The nanobody in this series covers a mostly helical patch on a response regulator from Chloroflexota. One helix presents a leucine and two phenylalanines, with charged residues at either end, and a proline from a separate stretch of the chain lies alongside. All the structures and outcomes below come from a structural model, so they are plausible predictions that no experiment has checked.

Target sequence: MAKILIAEDERDIRDLISFTLRFAGHDVVSASNGEEAFEKALVEIPDLILMDVRMPRMTGYEACKRMKSEESVKMIPVVFLSAKGQESEVHQGLDAGAVEYILKPFSPDQLTERVRVLLDQYRK

Starting nanobody sequence: QLQLVESGGGLVQAGGSLRLSCTASGSTVVMGWFRQGPGKEREFVAFIFIHNGRKYYADSVKGRFTISRDNAKNTLYLQMNSLKSEDTAVYYCAAYDERDEDNVVWGKGTRVTVSS

The predicted pose of the binder on its target:
Amino acid sequence: MAKILIAEDERDIRDLISFTLRFAGHDVVSASNGEEAFEKALVEIPDLILMDVRMPRMTGYEACKRMKSEESVKMIPVVFLSAKGQESEVHQGLDAGAVEYILKPFSPDQLTERVRVLLDQYRK
Amino acid sequence: QLQLVESGGGLVQAGGSLRLSCTASGSTVVMGWFRQGPGKEREFVAFIFIHNGRKYYADSVKGRFTISRDNAKNTLYLQMNSLKSEDTAVYYCAAYDERDEDNVVWGKGTRVTVSS
């Protein structure tokens, strides 16, 4: 069990991820844009952040960069959610300090397993 | 608060069909089915989102199971066709209670046994 922050602006995708991970036994906090994600990370101090590459107001790249500048949350692993064709944004995000990415679309089974592996790999 | 009551489980031969039902006592955002086989962890079967009716299925059941909802009866269905012994499990209805963002509500489960 872990606390996971989800940043995704599309409601259906945000709900899919949230339900999938809650059903897997995780505590989930969701955000609909990068600014909200940054603010909630500071309050919630999650174990893992899943962040869409593209969001209104603040992109996943910009949000990741801000998080990595902030002492209280900079060590929290950030994983991008990307679509086909967003490879340059993913590259920028990895350069900004994200640890990995997950390609959309994904099934609930794929997400559950991938999150399990990521938590095993990056959680102290 | 929100309650879920499943029905429709039973014993069925491989290749057969069953229809599970789950009646919810209140408003939901998403409803779904999970199952737990002997000695296994609970696994996803299917979701339906109430707002737009979009459906998602586990790879192991695609093409054989169909999730649907009757909004007037506040009832979720799972039509299970071409059943295999691997489908033997306790099937749980689950829903997201929009009044408590951290609370997934579970039914008590209904047992499905698929015999050879």

Residues are numbered sequentially along each chain, without an antibody numbering scheme. Each candidate is made from the baseline, meaning the best design so far, and is compared with it. Mutations are always in the binder.

## Candidate 1: positions 54 and 102

The mutations are Arg54 to Leu and Asp102 to Leu. In the starting design, Arg54 forms a salt bridge with target Asp12, while Asp102 lies near another negative charge, target Asp27.

This candidate is predicted to bind more weakly, and the start remains the baseline. Its position on the target is too uncertain to assign contacts. Leucine cannot form a salt bridge, and that loss may outweigh any relief of repulsion, although the two effects cannot be separated here.

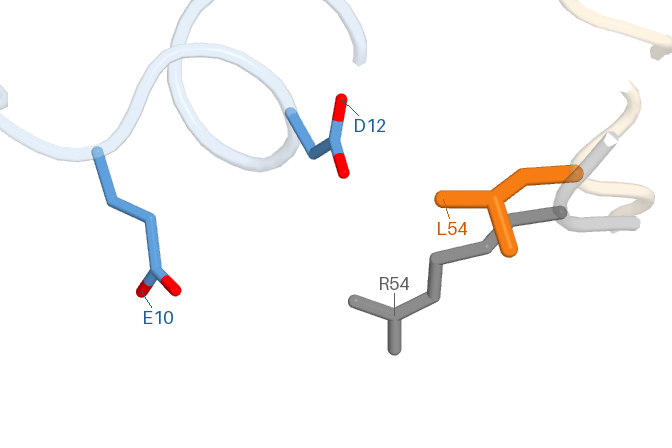
Arg54 to Leu near target Glu10 and Asp12, with the old side chain in gray, the new one in orange and target residues in blue. Each close-up shows one of several predicted models, with close polar atoms joined by dashes; a bond that most other predictions lack is treated as absent in the text.

## Candidate 2: position 56

Tyr56 to Phe removes the hydroxyl from a ring that rests against target Leu16.

Predicted affinity is about the same, and the baseline keeps tyrosine. The model offers no reliable placement for the variant, but the result suggests that the hydroxyl adds little at this stage.

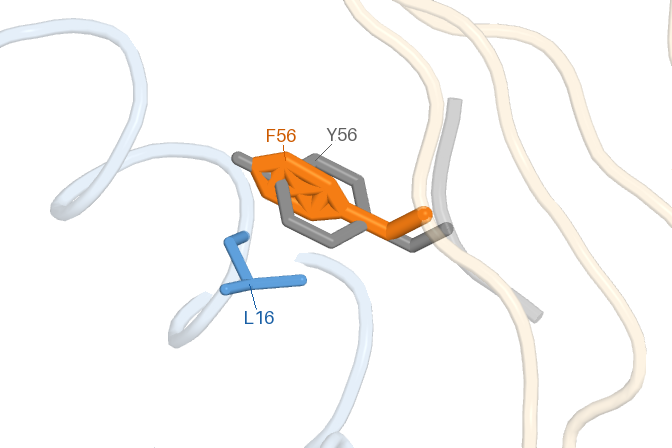
Tyr56 to Phe beside target Leu16.

## Candidate 3: position 94

Ala94 to Tyr puts a large aromatic group in place of a methyl that touches target Phe23.

The candidate ranks lower and is set aside. Its new contacts are uncertain. Since even alanine reaches the target's ring, there is probably too little room for tyrosine.

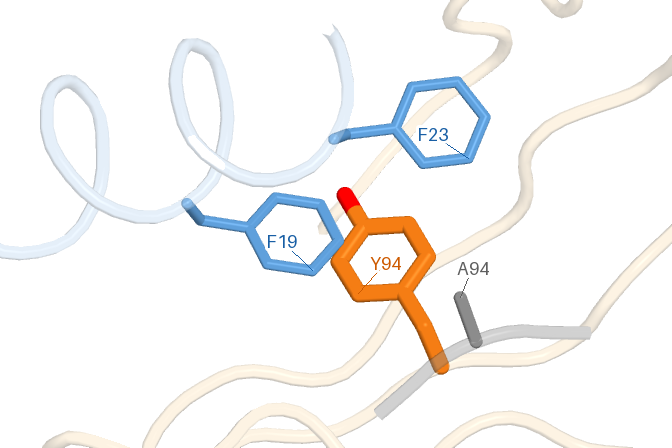
Ala94 to Tyr with target Phe19 and Phe23.

## Candidate 4: positions 30 and 52

Val30 to Ala shortens a side chain lying against target Phe19. Alongside it, Asn52 to Pro replaces a residue that hydrogen bonds to target Asp12.

Predicted affinity falls, so neither mutation is kept. No dependable bound structure emerges. Alanine offers less nonpolar surface, while proline has no hydrogen bond donor and restricts the backbone, so either could be responsible.

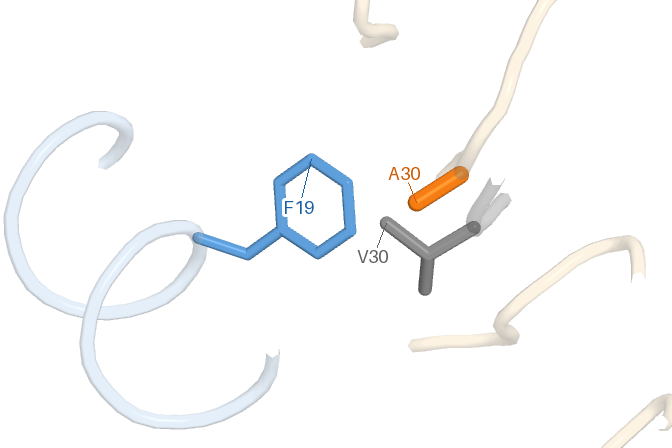
Val30 to Ala next to target Phe19.

## Candidate 5: positions 47 and 94

Phe47 to Met is combined with Ala94 to Tyr. Phe47 touches target Leu16, Phe23 and Pro108, and Ala94 also meets target Phe23.

Weaker binding is predicted, leaving the baseline as it was. The new contacts cannot be read with confidence. Tyr94 was unfavorable alone and could account for the result, so this pair says little about methionine.

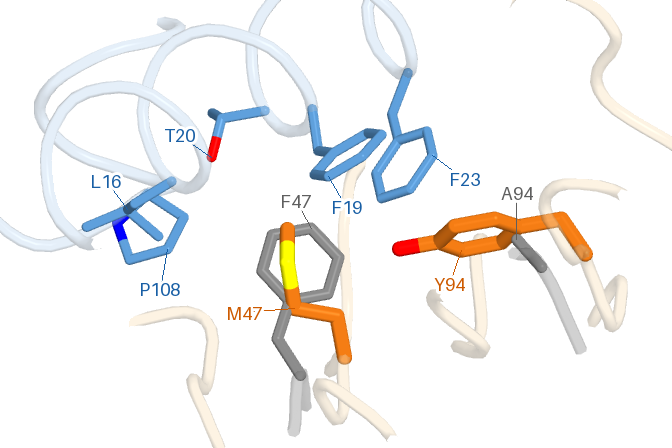
Phe47 to Met and Ala94 to Tyr among target Leu16, Phe19, Thr20, Phe23 and Pro108.

## Candidate 6: positions 47 and 104

Phe47 to Tyr adds a hydroxyl to the ring that meets target Leu16, Phe23 and Pro108. Val104 to Pro changes a residue lying against target Arg22 and Phe23.

The pair is predicted to bind far more tightly and becomes the baseline. Tyr47 retains the old contacts and also touches target Thr20, forming a hydrogen bond to it. Pro104 meets only target Phe23, and binder Glu101 gains contact with target Phe19. The hydrogen bond might help, or proline might hold the backbone in a shape suited to binding; this candidate alone cannot distinguish them.

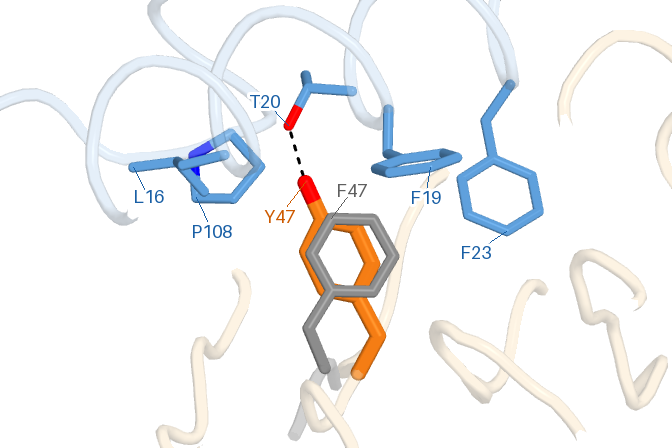
Phe47 to Tyr with target Leu16, Phe19, Thr20, Phe23 and Pro108.

## Candidate 7: position 52

Asn52 to Arg exchanges a neutral hydrogen bond partner of target Asp12 for a longer, positively charged one.

The ranking is essentially unchanged, and Asn52 stays in the baseline. Arg52 lies against target Asp12 and forms a salt bridge with it, but also approaches target Arg11. Attraction to one neighbor may be offset by repulsion from the other.

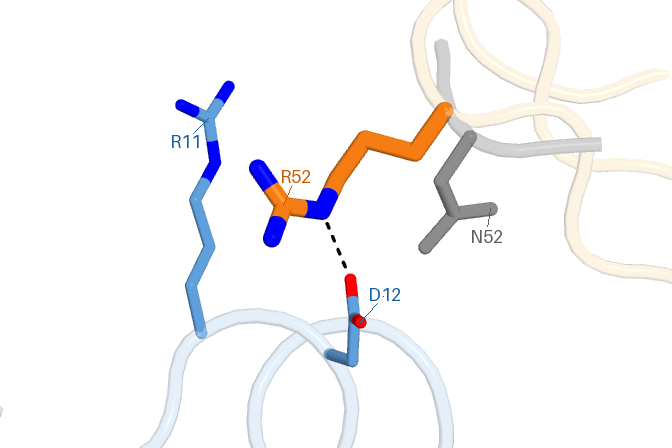
Asn52 to Arg beside target Arg11 and Asp12.

## Candidate 8: position 47

Tyr47 to Trp enlarges the ring that contacts target Leu16, Thr20, Phe23 and Pro108, and removes the hydroxyl bonded to that threonine.

Predicted affinity falls sharply, and the mutation is dropped. Trp47 touches target Phe19 and Phe23, giving up its other partners. Elsewhere, binder Val30 loses target Phe23, binder His51 loses target Arg11, and binder Tyr96 loses a hydrogen bond to the backbone of target Arg22. Binder Asp102 gains a salt bridge to that same arginine. The double ring seems too bulky for this site, shifting the surrounding interface.

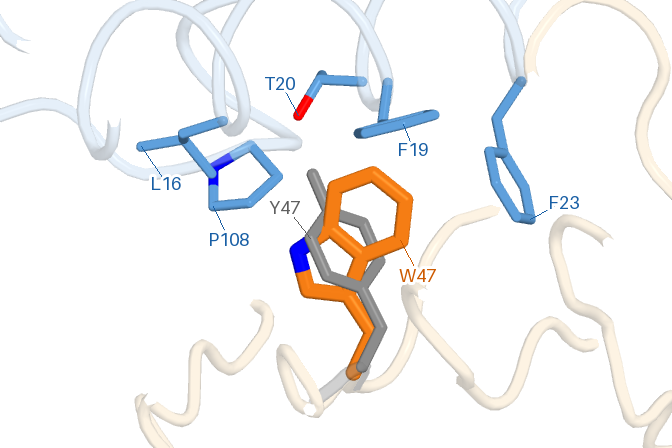
Tyr47 to Trp among target Leu16, Phe19, Thr20, Phe23 and Pro108.

## Candidate 9: positions 29 and 95

Val29 to Leu and Ala95 to Gln both lengthen small side chains. Val29 sits against target Phe19, whereas Ala95 only grazes target Phe23.

This candidate ranks far lower and is not carried forward. Leu29 makes only marginal contact with target Phe19, and Gln95 has no consistent target partner. Binder Tyr56 and Glu101 lose target Pro108 and Phe19, respectively, and the hydrogen bond from binder Tyr96 to the target Arg22 backbone disappears. Such scattered losses suggest that one or both larger residues disturb the binder's own packing.

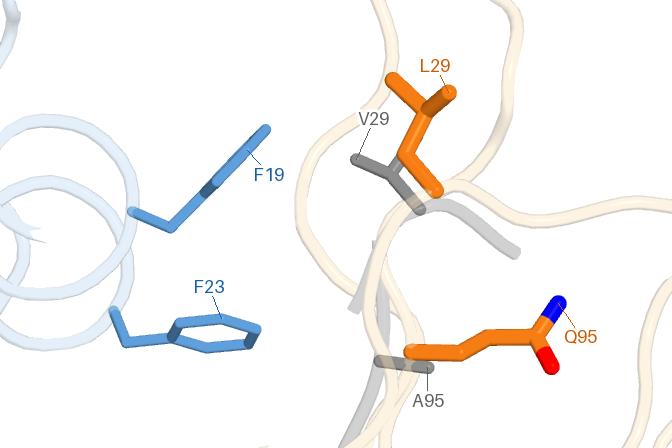
Val29 to Leu and Ala95 to Gln with target Phe19 and Phe23.

## Candidate 10: positions 47 and 52

Tyr47 to Phe removes the hydroxyl that bonds to target Thr20. Asn52 to Arg again replaces the hydrogen bond partner of target Asp12.

Predicted affinity rises, and both mutations join Pro104 in the new baseline. Phe47 contacts target Leu16, Phe23 and Pro108. Arg52 forms its salt bridge with target Asp12 and lies against both that residue and the like-charged target Arg11, which binder His51 no longer touches.

Candidate 7 differs from this one only in having Tyr47, and it brought no gain. Phenylalanine therefore seems preferable, at least alongside Arg52, and the hydrogen bond to target Thr20 appears dispensable. This also hints that Pro104 mattered in candidate 6, although that mutation is never tested alone.

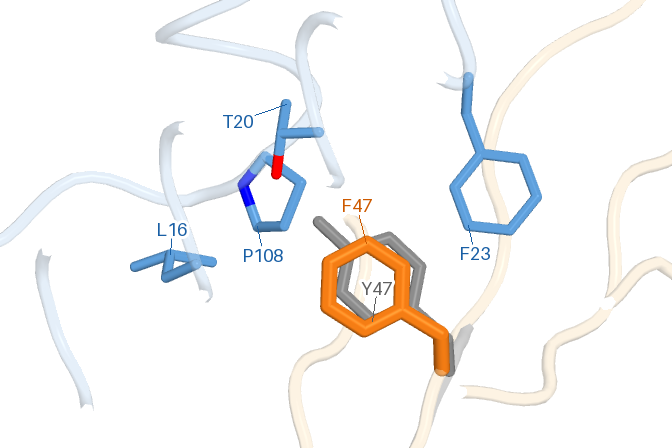
Tyr47 to Phe with target Leu16, Thr20, Phe23 and Pro108.

## Candidate 11: position 101

Glu101 to Trp places a bulky ring on a residue whose backbone hydrogen bonds to target Arg22.

The variant is predicted to bind much more weakly, so glutamate stays. Trp101 merely brushes target Asp15, and the backbone bond is gone. Binder Asp59 also loses its hydrogen bond to target Gln110 and its proximity to target Asp109. A backbone contact can depend on the side chain, here probably because tryptophan changes how the loop and the whole binder sit.

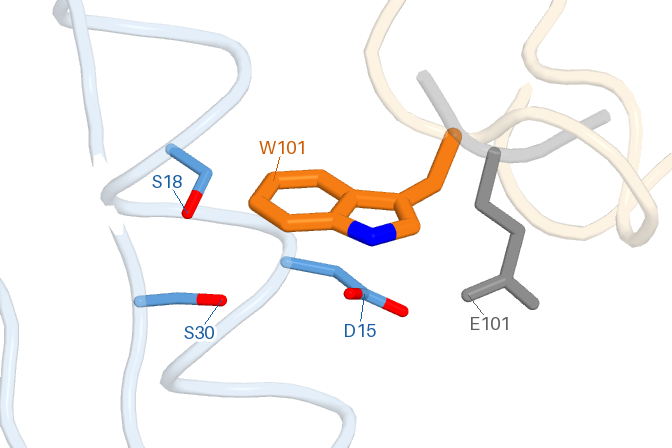
Glu101 to Trp, with the old binder laid onto the new pose, near target Asp15, Ser18 and Ser30.

## Candidate 12: position 102

Asp102 to Ser removes a negative charge from a residue with no persistent target contact in the current baseline.

The candidate ranks higher and becomes the baseline. Ser102 has no persistent partner either, so contacts do not explain the gain. Asp102 lay near target Asp27 in the starting design, which makes reduced repulsion one possibility. Candidate 1 also removed this charge, but the simultaneous loss of Arg54 may have hidden any benefit.

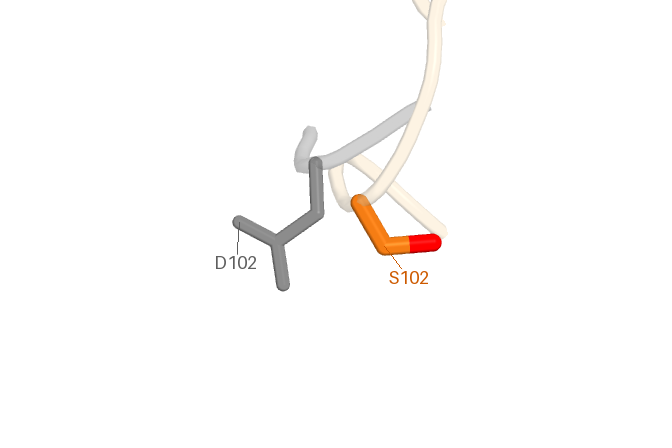
Asp102 to Ser, with no target residue close enough to be drawn.

## Candidate 13: position 47

Phe47 to Asn substitutes a small polar amide for the ring that now touches target Leu16, Thr20, Phe23 and Pro108.

A large fall in predicted affinity follows, and Phe47 is retained. The model cannot place this variant reliably. Asparagine probably leaves this largely nonpolar site poorly filled. Taken with the tryptophan result, that suggests a single aromatic ring is about the size the site accepts.

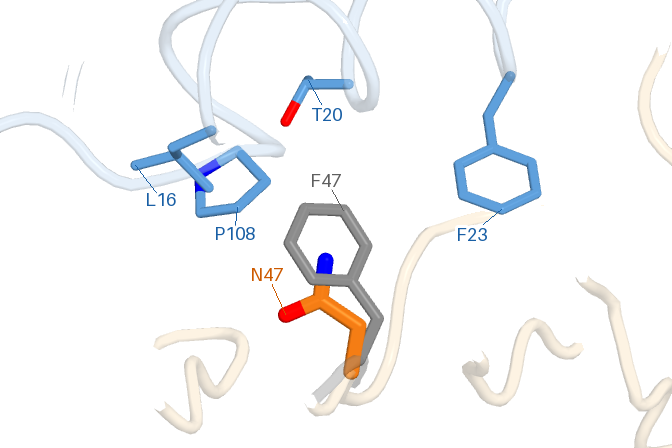
Phe47 to Asn among target Leu16, Thr20, Phe23 and Pro108.

## Candidate 14: positions 30 and 54

Val30 to Asp comes with Arg54 to Tyr. Val30 rests on target Phe19 and Phe23, while Arg54 lies against target Asp12 in a salt bridge.

Together they rank far lower, and the baseline holds. The bound arrangement is uncertain. Burying a carboxylate against aromatic rings is generally costly, and tyrosine cannot replace arginine's charge, so both mutations may contribute.

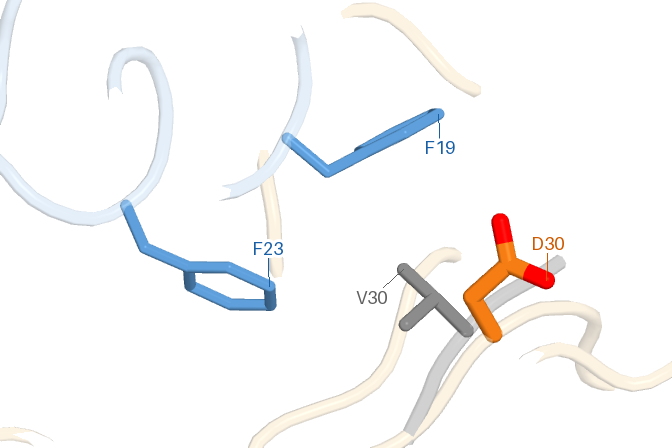
Val30 to Asp, with the variant laid onto the earlier design's pose, beside target Phe19 and Phe23.

## Candidate 15: positions 54 and 96

Arg54 to Met removes a charge paired with target Asp12. Tyr96 to Ile replaces a ring that touches target Phe19, Arg22 and Phe23.

Binding is predicted to be much weaker, and neither mutation is kept. Met54 still touches target Asp12 without a salt bridge, and Ile96 retains both phenylalanines but loses target Arg22. Binder Asp59 loses its hydrogen bonds to target Ser107 and Gln110.

New contacts appear too: binder Phe44 meets target Asp109, binder Pro104 meets target Arg22, and binder Arg52 forms a salt bridge with target Asp15. These apparently fail to offset the losses, though the share due to each mutation is unknown.

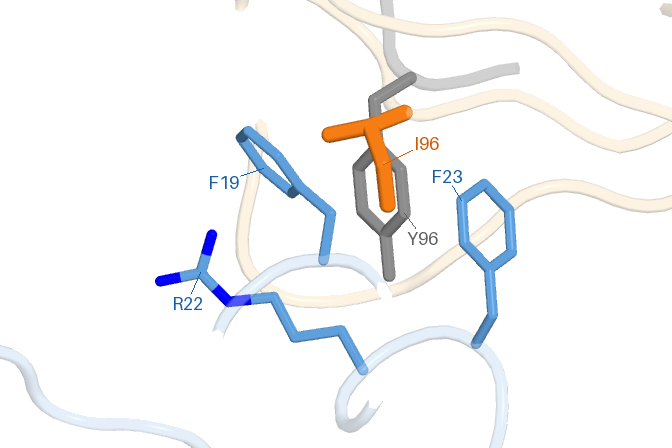
Tyr96 to Ile with target Phe19, Arg22 and Phe23.

## Candidate 16: positions 30 and 104

Val30 to Tyr and Pro104 to Arg enlarge two residues that touch target Phe23. Val30 also contacts target Phe19.

Predicted affinity falls steeply, leaving the baseline unchanged. There is no trustworthy structure from which to read contacts. Crowding around the target's rings is a plausible cause, as is losing proline's rigidity.

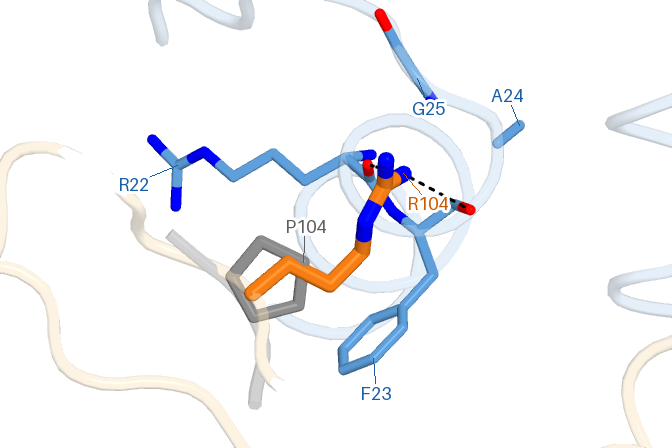
Pro104 to Arg near target Arg22, Phe23, Ala24 and Gly25.

## What the predictions favor

Candidate 12 is the best design overall and ranks far higher than the start. It carries Asn52 to Arg, Asp102 to Ser and Val104 to Pro, and its interface is modelled with confidence.

Final nanobody sequence: QLQLVESGGGLVQAGGSLRLSCTASGSTVVMGWFRQGPGKEREFVAFIFIHRGRKYYADSVKGRFTISRDNAKNTLYLQMNSLKSEDTAVYYCAAYDERDESNPVWGKGTRVTVSS

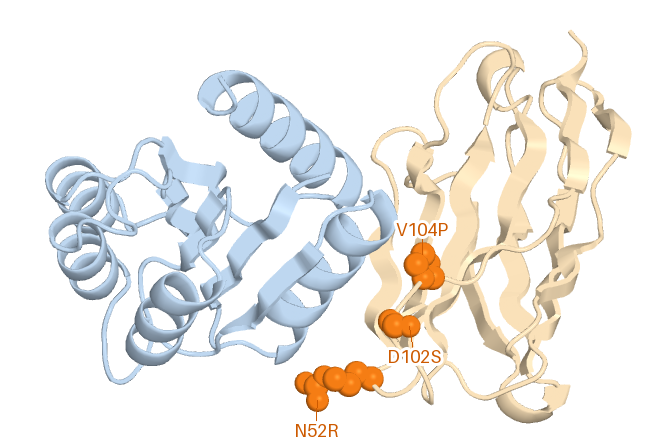
The whole final complex, with the target in pale blue, the binder in pale orange and the side chains that differ from the start as orange spheres.

The predictions favor a closely fitted nonpolar surface over target Leu16, Phe19, Phe23 and Pro108. Binder Phe47 and Tyr96 supply aromatic rings, supported by Phe34, Phe44, Phe49 and Trp106, which are never varied. Position 47 does best with phenylalanine, while position 56 appears to accept tyrosine or phenylalanine. Among these rings, compact residues are favored: binder Val29, Val30, Ala94 and Pro104. Of these, only position 94 is tested alone.

At the polar edges, the favored design pairs binder Arg52 and Arg54 with target Asp12. It also keeps the backbone hydrogen bond from binder Glu101 to target Arg22, and hydrogen bonds from binder Asp59 to target Ser107, Asp109 and Gln110. Serine is preferred to aspartate at binder position 102.

The predictions argue against tryptophan or asparagine at binder position 47, tyrosine at 94 and tryptophan at 101. With less certainty, because the mutations come in pairs, they also argue against removing the charge at 54 or the ring at 96, and against adding bulk or charge at 29, 30, 95 and 104.